Q: A lysine on one helix of the TonB family protein from Erwinia aphidicola meets all three CDR loops of a designed nanobody.

The target, possibly one domain of the protein, is: MLCFVILLIFSSSSIAQTNTITYPPRAERLRITGYVEMTYDIDKSGKVDSLIITDSYPHGVFEAAVKKSAKNWVFEPDNPRRVTKQRVFFK

The starting nanobody is: QVQLQESGGGLVQAGGSLRLSCTASGRTFSIDDMGWFRQAPGKEREFVATVDLEIGVIDYADSVKGRFTISRDNAKNTVYLQMNSLKPEDTAVYYCAAAKDPLGGRPEDVDYWGQGTQVTVSS

Computed backbone of the complex, before any changes:
Amino acid sequence: MLCFVILLIFSSSSIAQTNTITYPPRAERLRITGYVEMTYDIDKSGKVDSLIITDSYPHGVFEAAVKKSAKNWVFEPDNPRRVTKQRVFFK
Amino acid sequence: QVQLQESGGGLVQAGGSLRLSCTASGRTFSIDDMGWFRQAPGKEREFVATVDLEIGVIDYADSVKGRFTISRDNAKNTVYLQMNSLKPEDTAVYYCAAAKDPLGGRPEDVDYWGQGTQVTVSS
């Protein structure tokens, strides 16, 4: 069973898809909430590169979910840019 | 199954720099994340930095942000920790860590540890 608790849309209007982060199952069962803050590049192909987690709470709970989910994020191609601050909440 | 070999530790004066290396061998195809933890005498082993081996997601402990840089060379199955602006508080045994799953900074999630390398920062 796939659980999506935070649905953040990072997409542009030219790419009709939703980038998601899977809520960690243990944190979901225990109703642990928090956030991860990050910076990253979007390359020419629309993929994430150079992602750095800059803050997180609680530490050790949500970072792995970001690492796992970010591998599948897709953005508009041919628009390389840097996202200088992104906070994702886990509620 | 996976062995980790650290190198690069030593004695350095405060404000100095060291570069640690960790090379993985064995069944390395199963490793998702690598990183560094450290343990000072009488203290718990604590997170320093991690990097995932697929897309390079990096996480640092607050105490080292801006001073330490983790990097990787996948062709050599090696991660590096560049440690700049070293402080006496950085004195510890530094352990290379590897995990089969994404590593979020908890020692209990580490699957493989290196033997450790001593870093000593004198004032």

How is each change judged?

A: Structures and outcomes alike are computed, so every verdict rests on a predicted interface rather than a measurement. Each round is compared with the working design, the best so far. Changes are always in the binder, and numbering is sequential along each chain rather than by an antibody scheme.

Q: What do G56F and D59E, both in CDR2, do?

A: The pair is computed to be strongly unfavorable. The binder's Gly56 only grazes target Leu51, while its Asp59 rests against target Ile53, near the like-charged Glu63. The variant has no reliable placement, and neither change can be singled out.

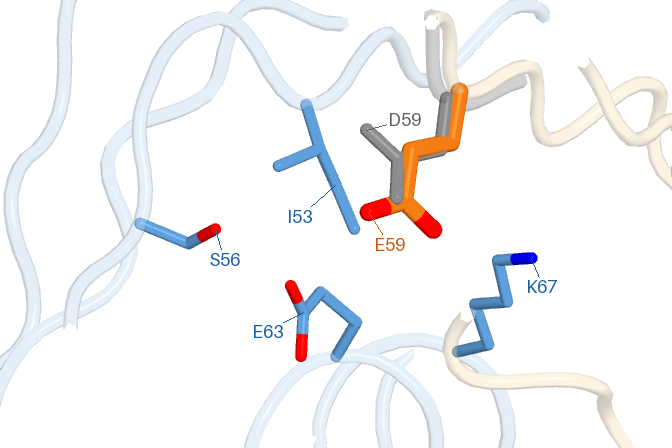
D59E with target Ile53, Ser56, Glu63 and Lys67; close-ups show the old side chain gray, the new one orange and target residues blue. Each close-up shows one of several predicted models, with close polar atoms joined by dashes; a bond that most other predictions lack is treated as absent in the text.

Q: And D33W, D52Y and L103Q, one in each CDR?

A: This round is also computed to be very unfavorable. Binder Asp33 and Asp52 form salt bridges with target Lys67 and Lys71 respectively, and the binder's Leu103 backbone hydrogen-bonds to that same Lys67. No dependable pose remains, plausibly because two charge pairs are removed.

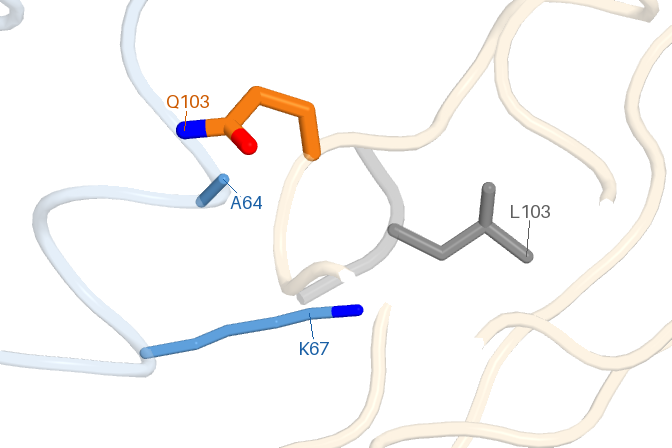
L103Q near target Ala64 and Lys67, with the variant laid onto the earlier pose.

Q: What about I58T alone, in CDR2?

A: It is computed to be unfavorable. Binder Ile58 pairs backbone to backbone with Leu51 and Ile53 on a target strand. Threonine could in principle keep those hydrogen bonds, yet the pose becomes uncertain, so the hydrophobic side chain may help position this segment.

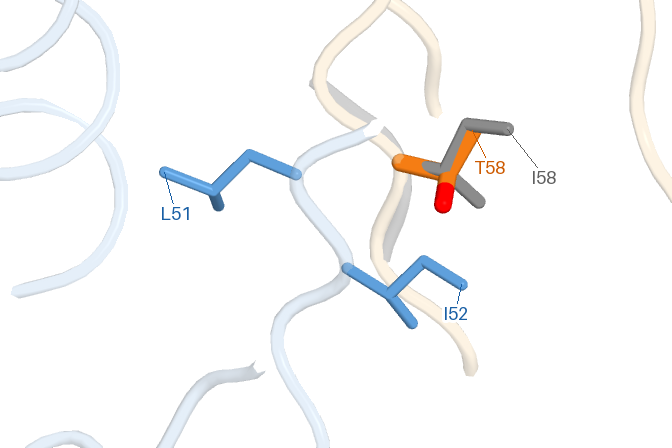
I58T beside target Leu51 and Ile52.

Q: Suppose CDR2 takes E54Y with I58A?

A: That combination is computed to be strongly unfavorable. Binder Glu54 lies against target Lys71 and forms a salt bridge with it. Tyrosine removes the charge while alanine trims the strand-pairing Ile58; either could explain why the nanobody is no longer placed with confidence.

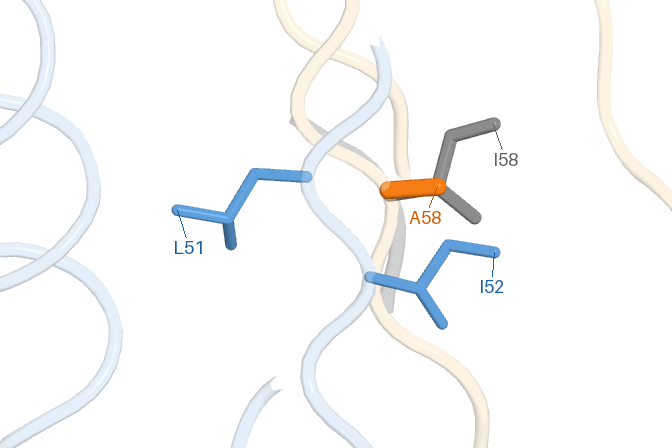
I58A beside target Leu51 and Ile52.

Q: How does E54F fare with R106L in CDR3?

A: Together they are computed to be unfavorable. Phenylalanine cannot form the salt bridge to target Lys71, and leucine replaces an arginine that touches target Gly60. The resulting complex is too uncertain to show new contacts.

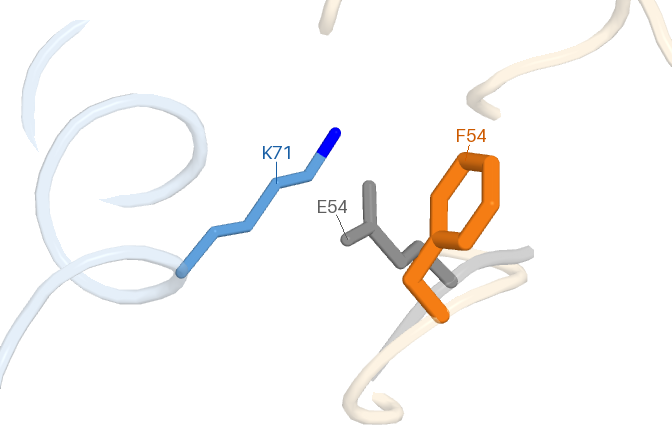
E54F next to target Lys71.

Q: What does V57Q do in CDR2?

A: By a wide margin, it is computed to be unfavorable. Binder Val57 nestles among target Leu51, Ile53 and Lys67. A polar amide probably suits this largely hydrocarbon patch poorly, and no trustworthy pose emerges.

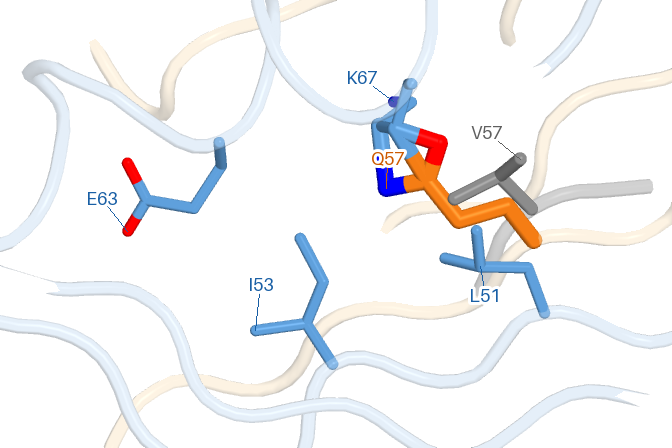
V57Q among target Leu51, Ile53, Glu63 and Lys67.

Q: And D52E, in the same loop?

A: This change is computed to be favorable and enters the working design. Binder Glu52 keeps the salt bridge to target Lys71 and now also packs against both Lys67 and Lys71. The extra methylene seems to add reach while preserving charge.

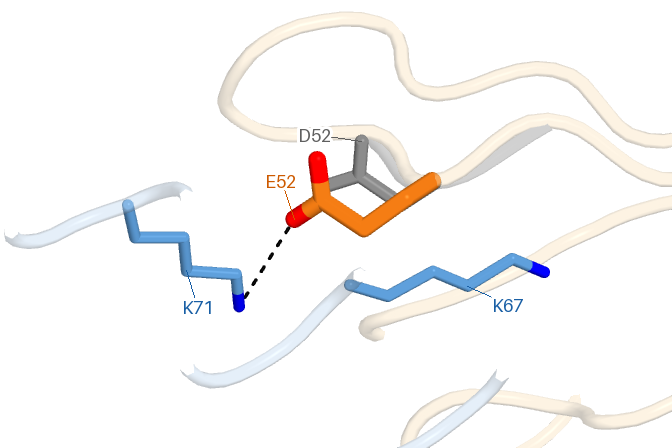
D52E with target Lys67 and Lys71.

Q: What happens with D33W by itself, in CDR1?

A: Alone, it is computed to be strongly unfavorable. A bulky neutral ring replaces the salt-bridge partner of target Lys67, and the prediction finds no convincing arrangement. Lost charge, added bulk or both could be responsible.

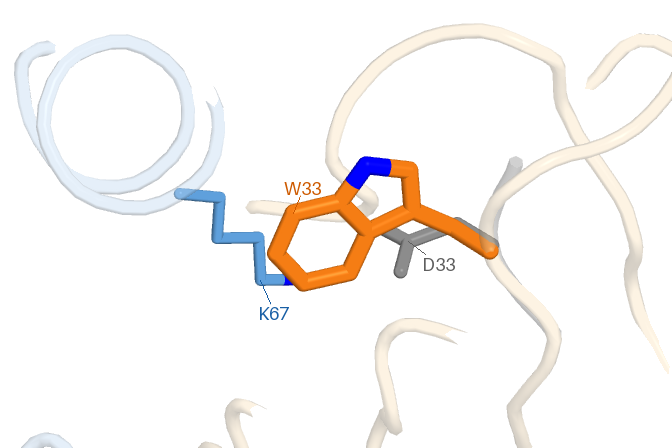
D33W near target Lys67, with the variant laid onto the earlier pose.

Q: What about G105R in CDR3?

A: Arginine is computed to be favorable there, and it is kept. Binder Gly105 has no steady contact, whereas Arg105 hydrogen-bonds to target His59, forms a salt bridge with target Glu63, and packs against both and the neighboring Gly60. Its long, positive side chain appears to reach an acid that glycine cannot.

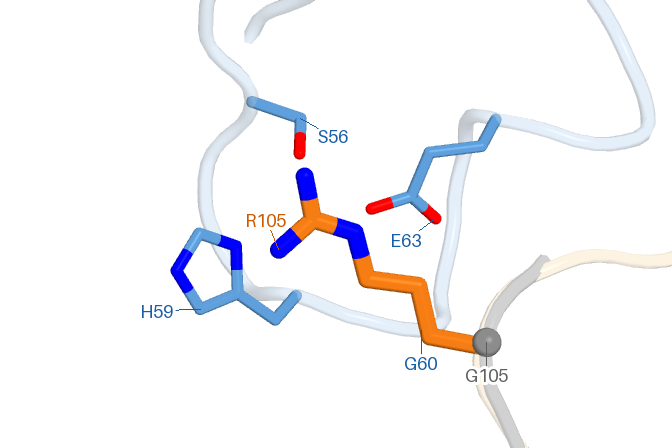
G105R with target Ser56, His59, Gly60 and Glu63.

Q: And R105G together with R106A?

A: The double change is computed to be unfavorable. The binder's Arg105 contacts vanish, as does the packing of its Arg106 against target Gly60. Alanine also removes a positive charge near target Arg26, but any relief apparently falls short. Both arginines stay.

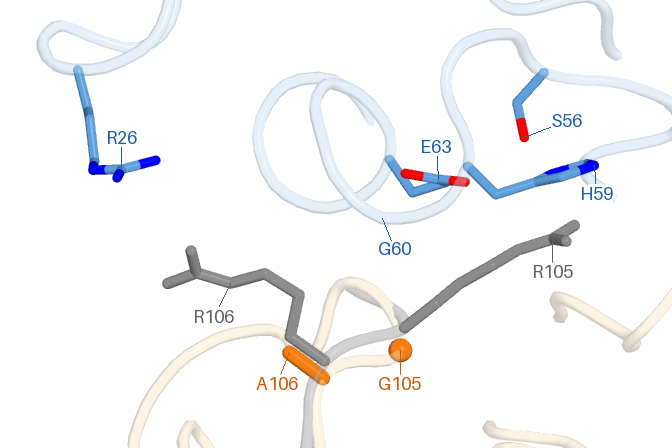
R105G and R106A with target Arg26, His59, Gly60 and Glu63.

Q: How does D33L do?

A: Leucine is computed to be very unfavorable. The salt bridge to target Lys67 is gone and the pose is unreliable. Since leucine is much smaller than tryptophan, missing charge looks like the shared problem.

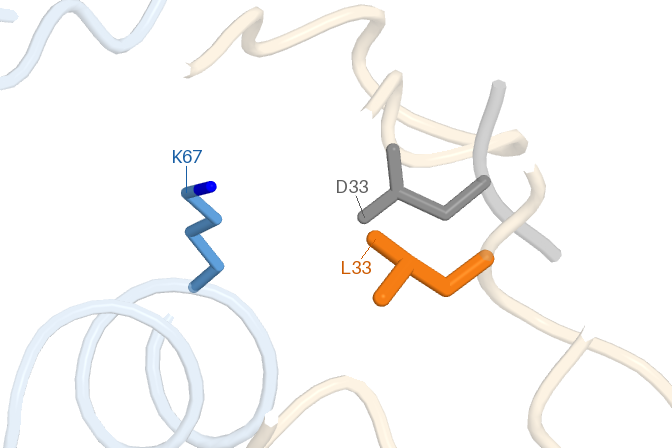
D33L next to target Lys67.

Q: What comes of V57I with L103W?

A: This pair is computed to be favorable, and both carry forward. Binder Ile57 still contacts target Leu51 and Lys67, though no longer Ile53, and binder Trp103 keeps the backbone hydrogen bond to Lys67. The binder's Ile55 also loses touch with target Ala70. These contacts don't explain the gain or assign it to either change.

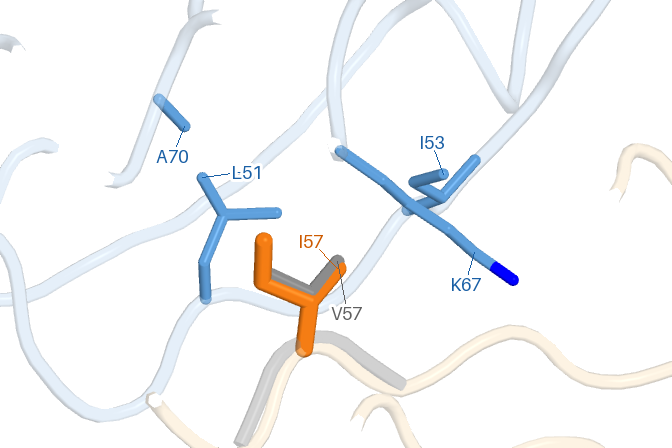
V57I among target Leu51, Ile53, Lys67 and Ala70.

Q: And P102I in CDR3?

A: It is computed to be strongly unfavorable. Binder Pro102 sits against target Lys67 and Lys68, while isoleucine merely brushes Ala64 and Lys67. The binder also loses its Trp103 hydrogen bond and Arg106 packing, suggesting that the loop shifts.

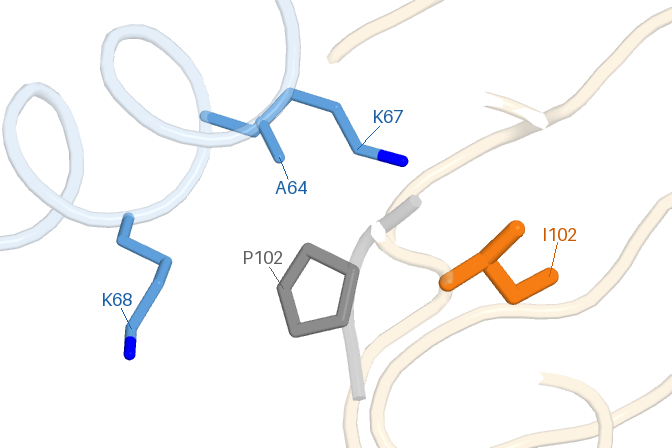
P102I with target Ala64, Lys67 and Lys68.

Q: What if P102I comes with G56M in CDR2 and A99S in CDR3?

A: The trio is computed to be favorable and joins the working design. Binder Ile102 now packs against target Lys67, Lys68 and Lys71. Where glycine only grazes target Leu51, binder Met56 pairs with its backbone, and binder Ile55 gains packing with target Val48 and a backbone hydrogen bond with Ser50. Binder position 99 has no steady contact either way, and binder Asp32 loses its salt bridge to target Lys71. Isoleucine's effect seems to depend on context, perhaps the longer strand pairing, but no single change earns the credit.

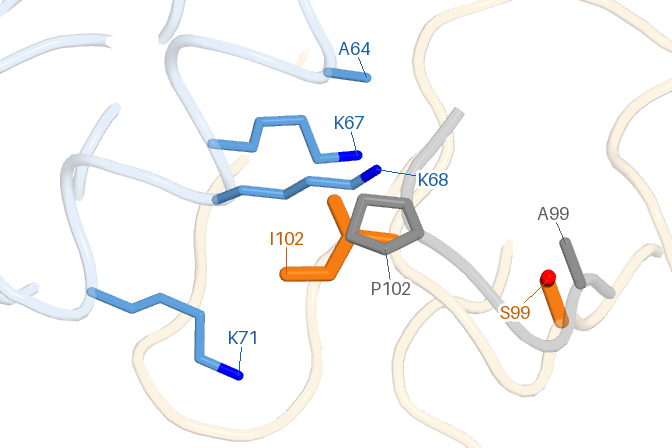
P102I and A99S with target Ala64, Lys67, Lys68 and Lys71.

Q: What does D33T do?

A: Threonine is computed to be strongly unfavorable. It has no steady contact in place of the salt bridge to target Lys67, and the binder's Arg105 and Arg106 lose some packing. Binder Thr50 and Asp59 pick up contacts with that lysine, and binder Asp32 regains target Lys71, without making up the loss. Three different neutral replacements now point to a need for the charge.

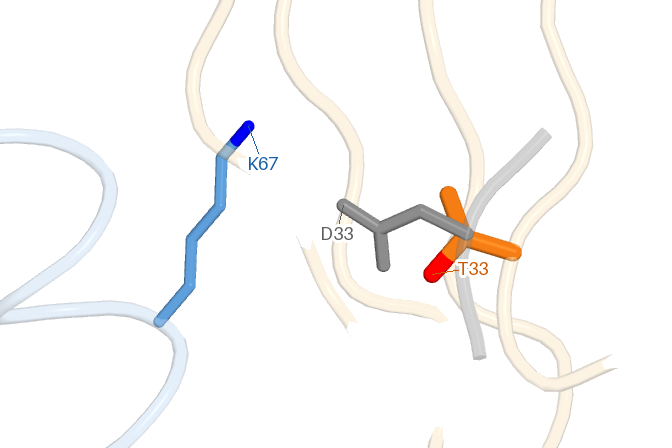
D33T next to target Lys67.

Q: And I102G?

A: This round is computed to be very unfavorable. Glycine gives up the packing against target Lys67, Lys68 and Lys71, and binder Arg106 leaves target Gly60. The lysines' hydrocarbon stems probably need a side chain to rest against.

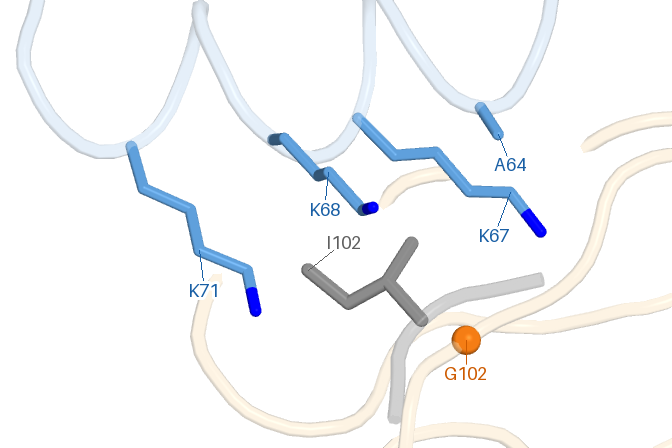
I102G with target Ala64, Lys67, Lys68 and Lys71.

Q: How about I55L in CDR2 with I102V?

A: Though conservative, the pair is computed to be strongly unfavorable. Binder Leu55 keeps its contacts with target Ser50 and Lys71 but loses Val48; binder Val102 keeps target Lys67 and Lys68 but loses Lys71. Elsewhere, binder Asp101 gains a salt bridge to target Lys68, and binder Asp62 nears the like-charged target Asp55. Side-chain shape seems to matter at one or both positions.

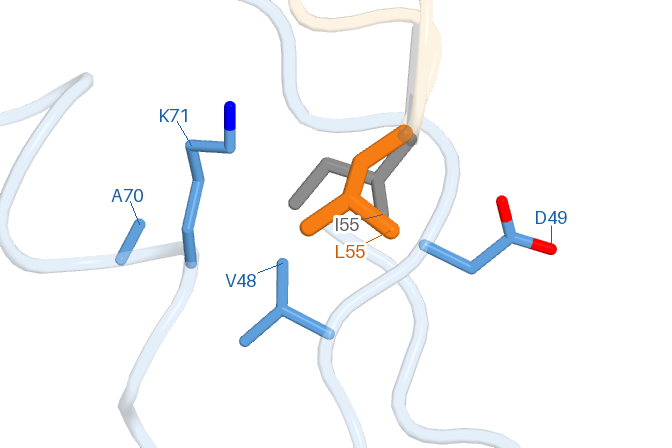
I55L with target Val48, Asp49, Ala70 and Lys71.

Q: What about M56I and D59N in CDR2, with G104I in CDR3?

A: The set is computed to be highly unfavorable. Beforehand, binder Met56 pairs with target Leu51, binder Asp59 lies against target Ile53 near Glu63, and binder Gly104 skims target Glu63 and Ala64. Isoleucine might crowd that last spot, but without a credible pose the cause stays open.

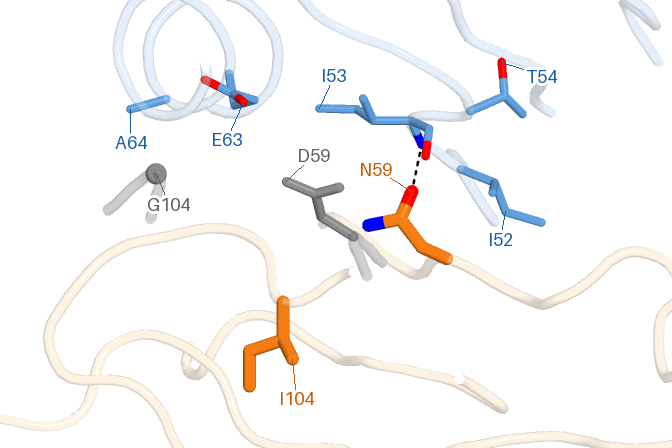
D59N and G104I with target Ile53, Thr54, Glu63 and Ala64.

Q: Which design comes out best overall?

A: The one carrying D52E, G56M, V57I, A99S, P102I, L103W and G105R. It is computed to be far more favorable than the start, with a confidently predicted interface.

Its sequence is: QVQLQESGGGLVQAGGSLRLSCTASGRTFSIDDMGWFRQAPGKEREFVATVELEIMIIDYADSVKGRFTISRDNAKNTVYLQMNSLKPEDTAVYYCAASKDIWGRRPEDVDYWGQGTQVTVSS

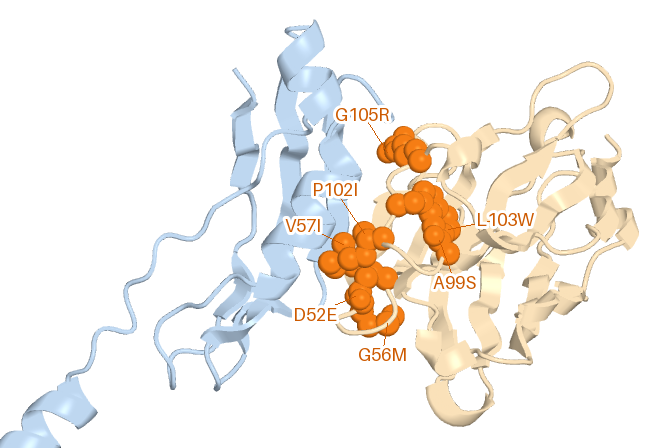
The whole final complex, target pale blue and binder pale orange, with side chains that differ from the start as orange spheres.

Q: So what does this target want from a binder?

A: The predictions favor acids facing the target's helical lysines: binder Asp33 for Lys67, and binder Glu52 and Glu54 for Lys71. They favor CDR2 residues 55, 56 and 58 pairing with the backbone of target Ser50, Leu51 and Ile53, with binder Ile55 and Ile57 supplying hydrophobic packing. In CDR3, they favor Arg105 reaching target His59 and Glu63, a backbone hydrogen bond from position 103 to target Lys67, and Ile102 across the lysines, though that isoleucine is favored only when it arrives with Met56 and Ser99. They disfavor neutral residues at binder position 33, polar replacements at 57 or 58, glycine at 102, and removing both CDR3 arginines.